Engineer: The target is an N-acetyltransferase domain-containing protein from Lacticaseibacillus.

Target sequence: MSTVWQIETGEMDETKTPHMMQPDEYDGFKTDLLHHAAVTLVACTDAGQVCGYITCHFAGPYASMRHQWVAGLAVSKMAQGEGIGRALIDAVKAEAAQQAVGKISFRVLASNTAAIGFYQHLGMTQEAHHRREFWLADQWQDEYQYALYVGV

Starting minibinder: HRPFEVYRLIEIEPGGDNADENLDLAEHAGTVAVLVPNSPELARRVLARMAPDFDPIGVTPQPDGYAAHRFRRKPQ

Here is the predicted structure of the unmutated complex.
């Protein structure tokens, strides 16, 4: 878990995340990924080094909301460009298919152009543009929502 | 040969009271990483529970009083 925390906190800046994680939030982060998430996957090297993760939560508590996951994805800077993000998304699509989950959604700050480009390259659909979603660094920030669909 | 593998991540809660429920999350997974509290008894329970369907492929120490036990599902 500490390596996953280091990946998450090492990717933080105001253009990429609406919340800069503080050290006292580590236990909550761990509990969320291990016990509240519907699924958490890690990418590891042959040496056992964690180089990326994806975590998914159900869209909400109602039965009608339990066929969609909302995902968070992070890849370590040292491992970017190695196809890890695609491998994590491919693996979580397989998990979704096994659990009758038909949609996986990704929220992204409009300023996070690298993540937006990645989602577009994978063929994800932009489903929403949320204007003035966050107040960060004394200004409003927009959010996009991208989705992929898991069929049958 | 890929330079990395993707694992379903599972934690055995301290004390192991919910270990069987935790390990049920591996039902459909091909590769699993199980975070096991440093306890020889819990490690043996996890290995025994996984052995029918999985081969162990490594153990990596973790800094927070856990070890990561990695498993790969046996071929059909």
């Amino acid at each position: 878990m500490s390596t996953v925390w280091q990946i998450e906190t090492g990717e933080m800046d105001e253009t990429k995340t609406p919340h800069m994680m503080q050290p006292d939030e580590y236990d909550g982060f761990k509990t969320d990924l291990l016990h509240h998430a519907a699924v958490t996957l890690v990418a590891c090297t042959d040496a056992g080094q964690v180089c990326g993760y994806i975590t998914c939560h159900f869209a909400g508590p109602y039965a009608s909301m339990r066929h969609q996951w909302v995902a968070g994805l992070a890849v370590s800077k040292m491992a970017q460009g190695e196809g890890i993000g695609r491998a994590l998304i491919d693996a979580v699509k397989a998990e979704a298919a096994q659990q009758a989950v038909g949609k996986i959604s990704f929220r992204v700050l409009a300023s996070n152009t690298a993540a937006i480009g990645f989602y577009q390259h994978l063929g994800m659909t932009q489903e929403a543009h949320h204007r003035r979603e966050f107040w960060l660094a004394d200004q409003w920030q927009d959010e996009y929502q991208y989705a992929l669909y898991v069929g049958v | 040969h890929r330079p990395f593998e993707v694992y379903r991540l599972i934690e055995i809660e301290p004390g192991g009271d919910n270990a069987d429920e935790n390990l049920d999350l591996a039902e459909h997974a091909g590769t699993v990483a199980v975070l096991v509290p440093n306890s020889p008894e819990l490690a043996r329970r996890v290995l025994a529970r996984m052995a029918p369907d999985f081969d162990p492929i490594g153990v990596t120490p973790q800094p927070d009083g856990y070890a990561a036990h990695r498993f790969r599902r046996k071929p059909q």

Analyst: Nothing here is measured; all structures and effects on binding are a model's predictions.

Engineer: With the starting binder as our reference, how would threonine in place of Val6 and glutamate in place of Tyr7 change the interaction?

Analyst: They are predicted to weaken it greatly. On the binder's first strand, Val6 nestles among target Leu41, Ala87, Leu88 and Ala91, while Tyr7 pairs its backbone with target Val42 and rests against Cys44. The variant has no reliable placement on the target. Polar replacements probably suit these hydrophobic surfaces poorly, though neither mutation can be blamed alone.

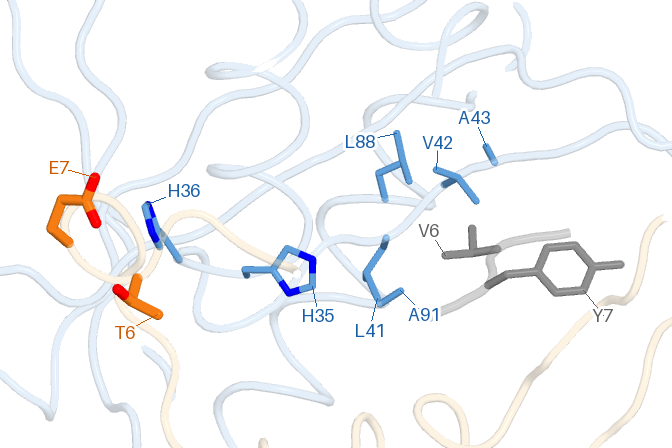
Threonine in place of Val6 and glutamate in place of Tyr7, overlaid on the reference pose, with old side chains gray, new ones orange and target residues, including Leu41, Val42 and Leu88, blue. Dashes in these pictures mark polar contacts in a single prediction; a bond that most other predictions lack is treated as absent in the text.

Engineer: Is glutamate in place of Val6, with phenylalanine in place of Gln62, an upgrade or a downgrade?

Analyst: A large predicted downgrade. Gln62, in a binder loop, only grazes target Met1, whereas Val6 fills a hydrophobic patch. Again no dependable pose emerges. Burying a charge at position 6 is the likelier cause, but this step doesn't isolate it.

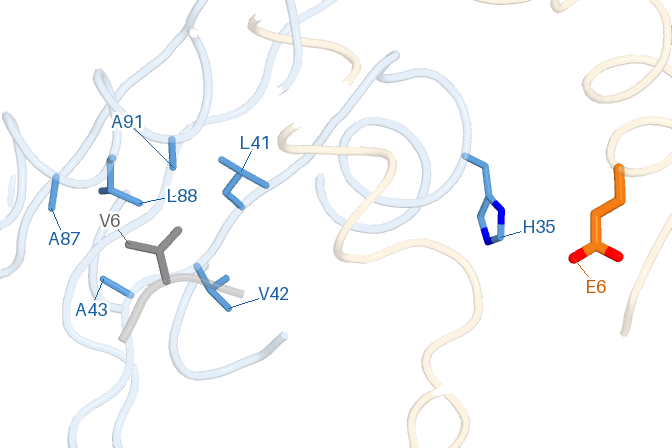
Glutamate in place of Val6, overlaid on the reference pose near target Leu41, Ala87, Leu88 and Ala91.

Engineer: Does the binder bind better with asparagine in place of Pro3?

Analyst: No, predicted binding is about the same. The loop proline brushes target Cys44, Thr45 and Asp46. Asparagine forms a backbone hydrogen bond with Asp46, and binder Leu35 picks up target Met1, without clear benefit.

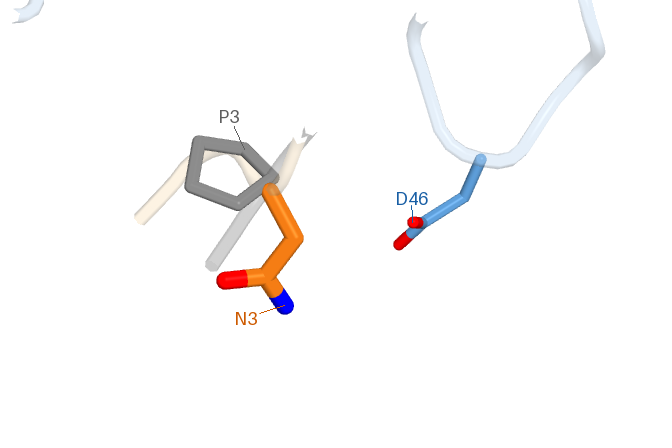
Asparagine in place of Pro3, beside target Asp46.

Engineer: How would arginine in place of Gly30 change the interaction?

Analyst: It isn't expected to change it. Neither residue keeps up a contact with the target from this loop, so the added charge seems to have no partner there.

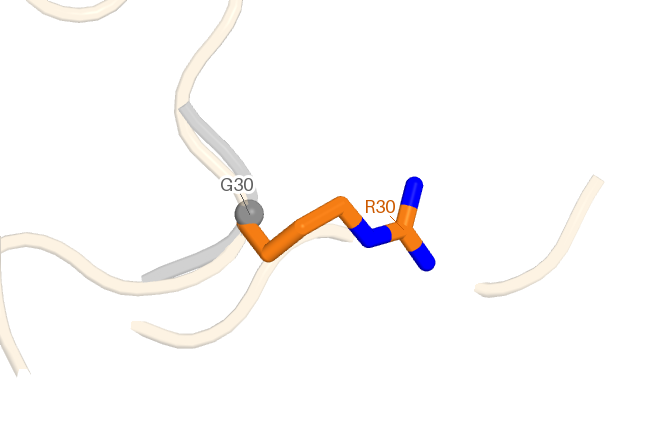
Arginine in place of Gly30, with no target residue close enough to draw.

Engineer: Valine in place of both Phe4 and Leu35: upgrade or downgrade?

Analyst: A predicted downgrade. Phe4, on the first strand, covers target Gly83, Ile84 and Ala87; valine keeps only Ile84 of those and adds Cys44. On the second strand, position 35 leaves target Leu34 and merely skims Met1. Binder Arg8 loses its salt bridge to target Glu95, and binder Glu11 and Glu13 lose interactions with target His35. New packing against target Lys30 and Gly48 apparently can't compensate. Losing the broad ring may matter, but either mutation could contribute.

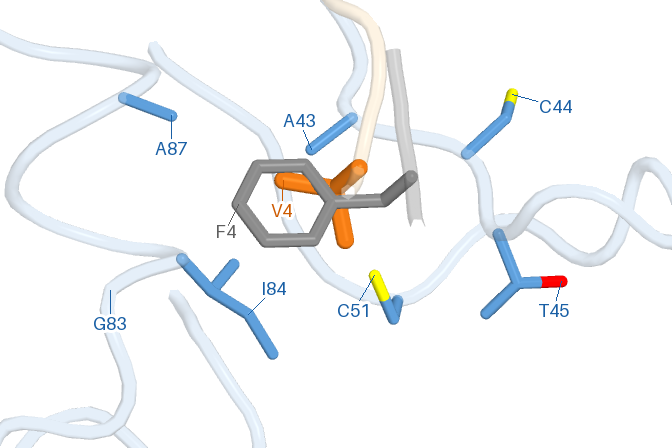
Valine in place of Phe4, near target Cys44, Gly83, Ile84 and Ala87.

Engineer: Is binding better with tryptophan in place of Phe4?

Analyst: No, it is modelled as about the same. Tryptophan lies over the same target residues, Gly83, Ile84 and Ala87. The patch seems to accept either aromatic side chain without rewarding extra size.

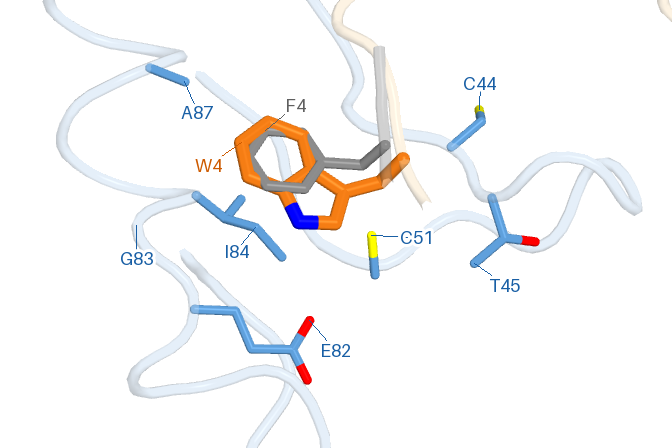
Tryptophan in place of Phe4, near target Gly83, Ile84 and Ala87.

Engineer: What would lysine in place of both Arg8 and Leu35 do to the interaction?

Analyst: Probably nothing, by the prediction. Lys8 gives up arginine's hydrogen bond to the backbone of target Ala38, but still lies along Val39 and Leu41 and forms the salt bridge with Glu95. Lys35 trades target Leu34 for Met1, and binder Glu11 loses its polar links to target Lys30 and His35. Either long, positive side chain appears adequate at position 8.

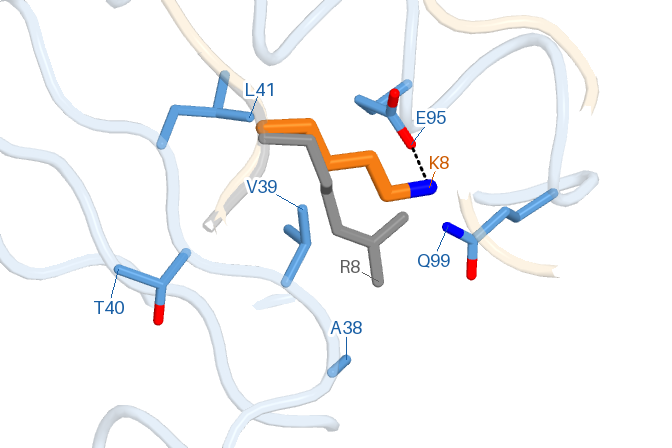
Lysine in place of Arg8, near target Ala38, Val39, Leu41 and Glu95.

Engineer: Is asparagine in place of Glu11, with lysine in place of Leu35, an upgrade or a downgrade?

Analyst: Neither; a predicted sideways move. Glu11, on the first strand, has a salt bridge to target Lys30, a hydrogen bond to His35 and contact with Leu34. Asparagine retains only the last, while Lys35 again meets target Met1. Those polar links look dispensable in this combination.

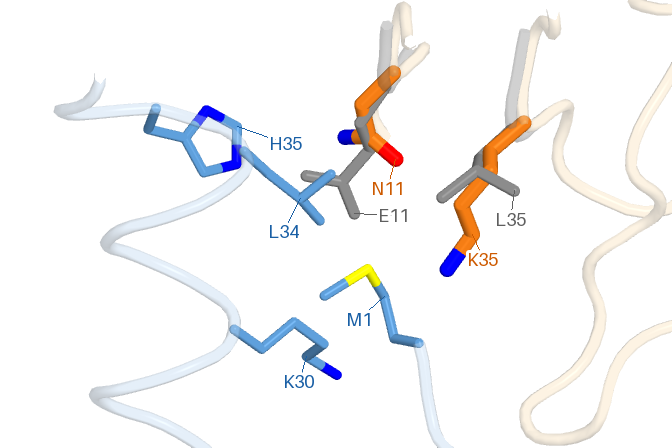
Asparagine in place of Glu11 and lysine in place of Leu35, with target Met1, Lys30, Leu34 and His35.

Engineer: Does it bind better with methionine in place of Leu35?

Analyst: No, computed binding is about the same. Methionine leaves target Leu34 for a faint touch on Met1. Binder Arg70 gains target Gly48, while binder Glu11 loses its hydrogen bond to target His35. Position 35 seems tolerant, and the starting design remains the reference.

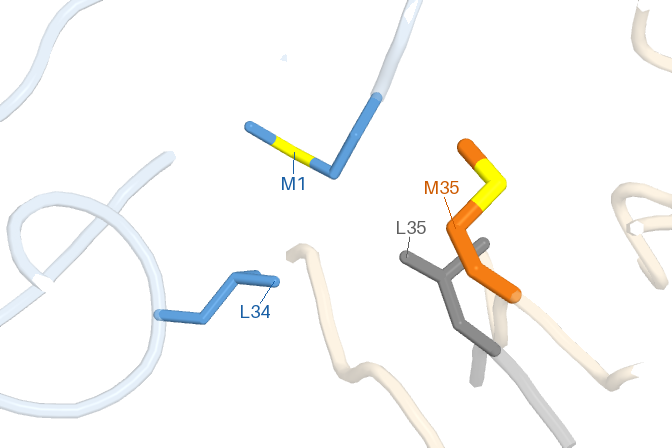
Methionine in place of Leu35, near target Met1 and Leu34.

Engineer: How would asparagine in place of Ala33 change the interaction?

Analyst: It is predicted to strengthen it, so this variant becomes the reference. Alanine, on the second strand, has no lasting target contact; the longer asparagine just reaches target Val42 and Cys44. Binder Leu35 moves from target Leu34 to Met1, binder Arg70 meets target Gly48, and binder Asp64 loses its salt bridge to target Lys30. The interface may settle more snugly, but such light direct contact doesn't fully explain the gain.

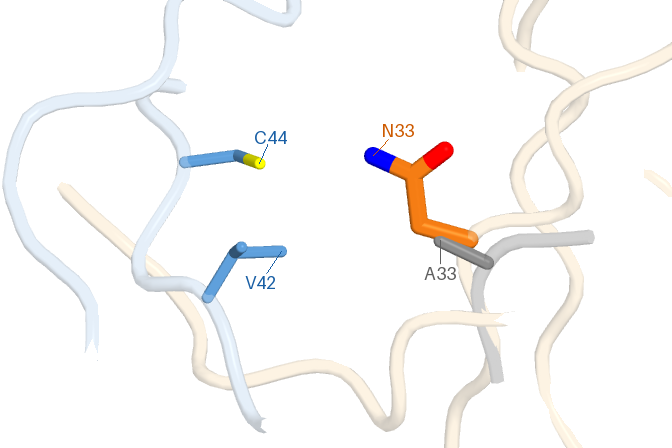
Asparagine in place of Ala33, beside target Val42 and Cys44.

Engineer: Leucine in place of Ala19, with glutamate in place of Gly30: upgrade or downgrade?

Analyst: Neither; predicted binding stays level with the Asn33 reference, so they aren't kept. Position 19 lies in the binder's first helix and position 30 in a loop, and neither engages the target consistently before or after.

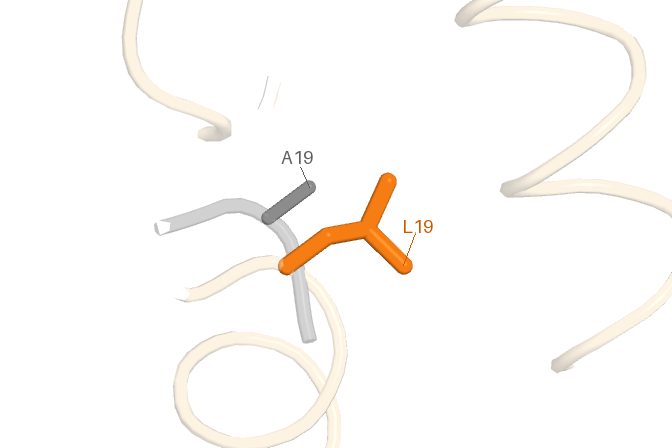
Leucine in place of Ala19, with no target residue near enough to show.

Engineer: Does the binder bind better with isoleucine in place of Ala29?

Analyst: No, it is predicted to bind worse. The loop alanine has no persistent target contact, while isoleucine grazes target Leu41 and Glu95. Binder Arg8 loses its hydrogen bond to target Ala38, and binder Glu13 leaves target His35. The extra bulk might disturb its neighbours, though the contacts don't establish a cause.

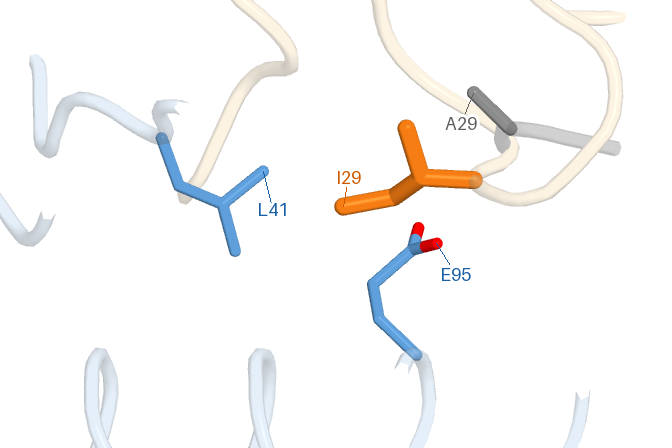
Isoleucine in place of Ala29, near target Leu41 and Glu95.

Engineer: How would lysine in place of Arg8 and leucine in place of Glu13 affect the interaction?

Analyst: They are expected to leave it much as it is. Lysine again preserves the contacts with target Val39, Leu41 and Glu95. Leu13 leans from its loop onto target His35 just as glutamate does, and binder Leu35 regains target Leu34. A charge at position 13 seems unnecessary.

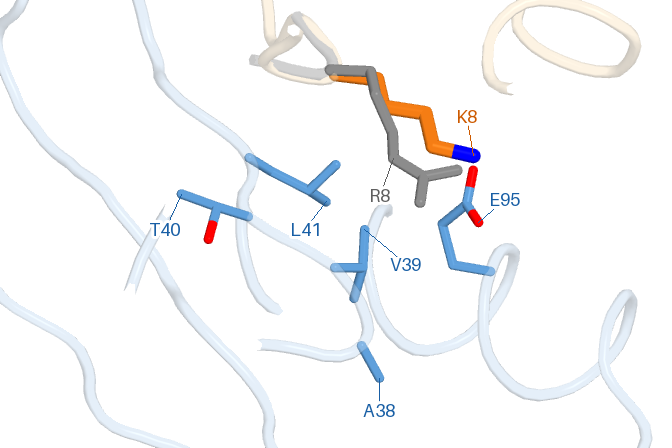
Lysine in place of Arg8, with target Val39, Leu41 and Glu95.

Engineer: Is glutamate in place of Gly30, by itself, an upgrade or a downgrade?

Analyst: Neither, according to the prediction. Like glycine, glutamate finds no stable partner on the target. Together with the earlier arginine, this suggests that charge matters little here.

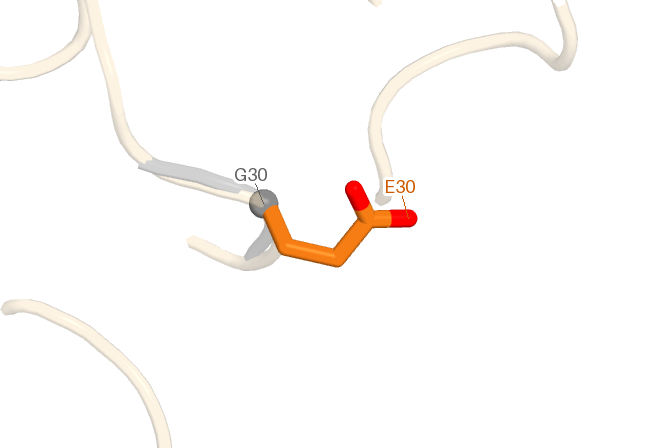
Glutamate in place of Gly30, with no target residue within drawing range.

Engineer: Is binding better with lysine in place of Glu11 and glutamate in place of Asn33?

Analyst: No, it is predicted to be far worse. Lys11 still touches target Leu34, but puts a positive charge near target Lys30, formerly a salt-bridge partner. Glu33 brushes target Val42 and Cys44 as asparagine does, bringing a charge to a nonpolar surface. Contacts gained elsewhere with target His35, Gln98 and Cys44 don't rescue it. Repulsion would fit the earlier tolerance of neutral Asn11, but Glu33 may share the blame.

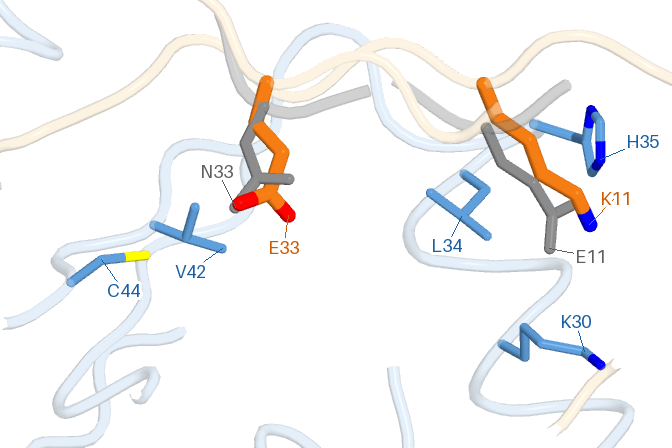
Lysine in place of Glu11 and glutamate in place of Asn33, with target Lys30, Leu34, His35, Val42 and Cys44.

Engineer: How would aspartate in place of Leu9 change the interaction?

Analyst: It would weaken it sharply, as modelled. Leu9 sits against target Leu34, Thr40 and Val42, and its backbone pairs with Thr40. Aspartate loses all of this and only skims target Met1. The binder shifts, and its Glu11 parts from target Leu34 and His35. A short, charged side chain probably can't replace this hydrophobic anchor, and aspartate also tends to suit strands poorly.

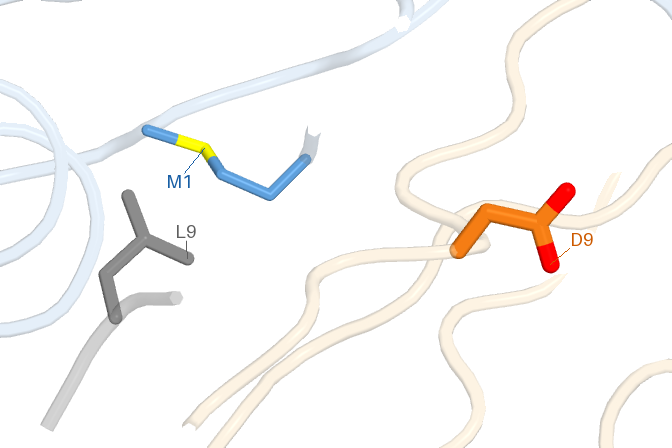
Aspartate in place of Leu9, near target Met1, with the reference binder overlaid on the new pose.

Engineer: Is leucine in place of Ala19, with isoleucine in place of Ala29, an upgrade or a downgrade?

Analyst: A predicted upgrade, and both join Asn33 in the reference. Neither position holds a target contact before or after. Instead, His28 in the binder's loop gains a hydrogen bond to target Glu95 and settles against Glu95 and Gln98. The links from binder Arg8 to target Ala38 and from binder Glu13 to target His35 disappear again. Since Ile29 alone fares worse and Leu19 shows no gain alongside Glu30, the benefit seems to need the pair, perhaps through internal packing that repositions the loop.

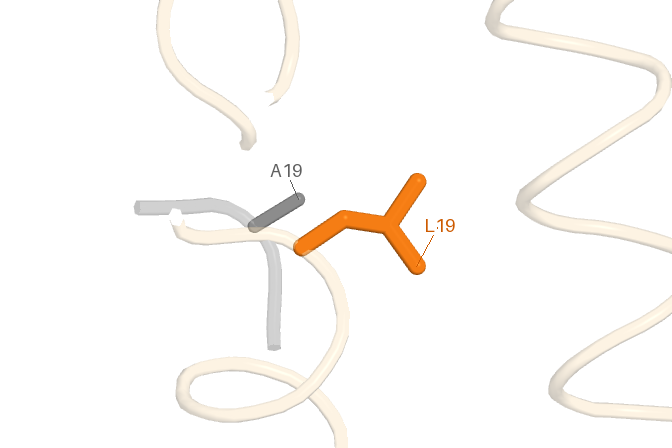
Leucine in place of Ala19, with no target residue close enough to appear.

Engineer: Does the binder bind better with threonine in place of Phe4?

Analyst: No, predicted binding is worse, and the reference stands. Threonine keeps target Ile84 but loses Gly83 and Ala87. Binder Arg70 also loses its hydrogen bond to the backbone of target Asp46, while binder Thr60 gains target Gly48. With the valine and tryptophan variants, this suggests that small branched side chains can't cover what an aromatic ring does.

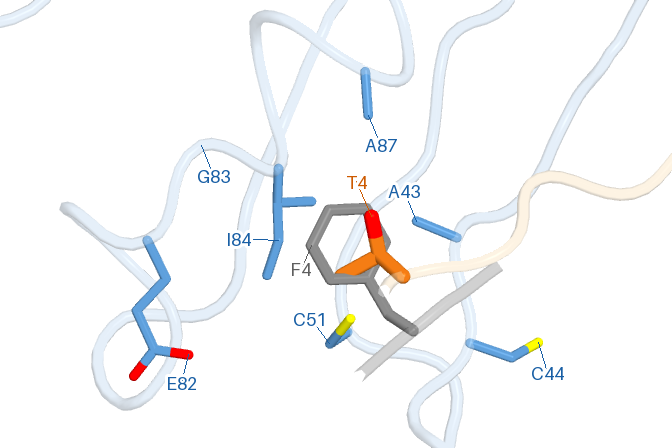
Threonine in place of Phe4, near target Gly83, Ile84 and Ala87.

Engineer: Which design comes out best overall?

Analyst: The one with leucine in place of Ala19, isoleucine in place of Ala29 and asparagine in place of Ala33. It is predicted to bind far better than the start, with a confidently modelled interface.

Final sequence: HRPFEVYRLIEIEPGGDNLDENLDLAEHIGTVNVLVPNSPELARRVLARMAPDFDPIGVTPQPDGYAAHRFRRKPQ

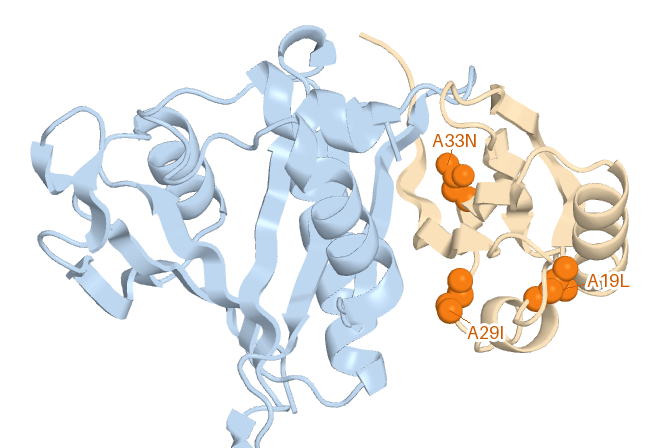
The final complex, with the target pale blue, the binder pale orange and the side chains that differ from the start as orange spheres.

Engineer: What does this target want from a binder?

Analyst: The predictions favor a strand whose backbone at positions 5, 7 and 9 pairs with target Cys44, Val42 and Thr40. Along it, they favor an aromatic ring at 4 over target Gly83, Ile84 and Ala87, and a hydrophobic anchor at 9 against target Leu34 and Val42. Binder Val6 and Tyr7 look worth keeping, though neither is changed alone. Position 8 takes arginine or lysine facing target Glu95, and position 11 appears to accept an acidic or neutral residue near target Lys30.

Beyond that strand, they favor binder Asn33, and Leu19 together with Ile29, a pair that may help His28 reach target Glu95 and Gln98. Binder positions 3, 13, 30 and 35 look more forgiving. The predictions argue against small side chains at 4 and aspartate at 9 and, less certainly because the mutations come in pairs, against polar residues at 6, glutamate at 7 or 33, and a positive charge at 11.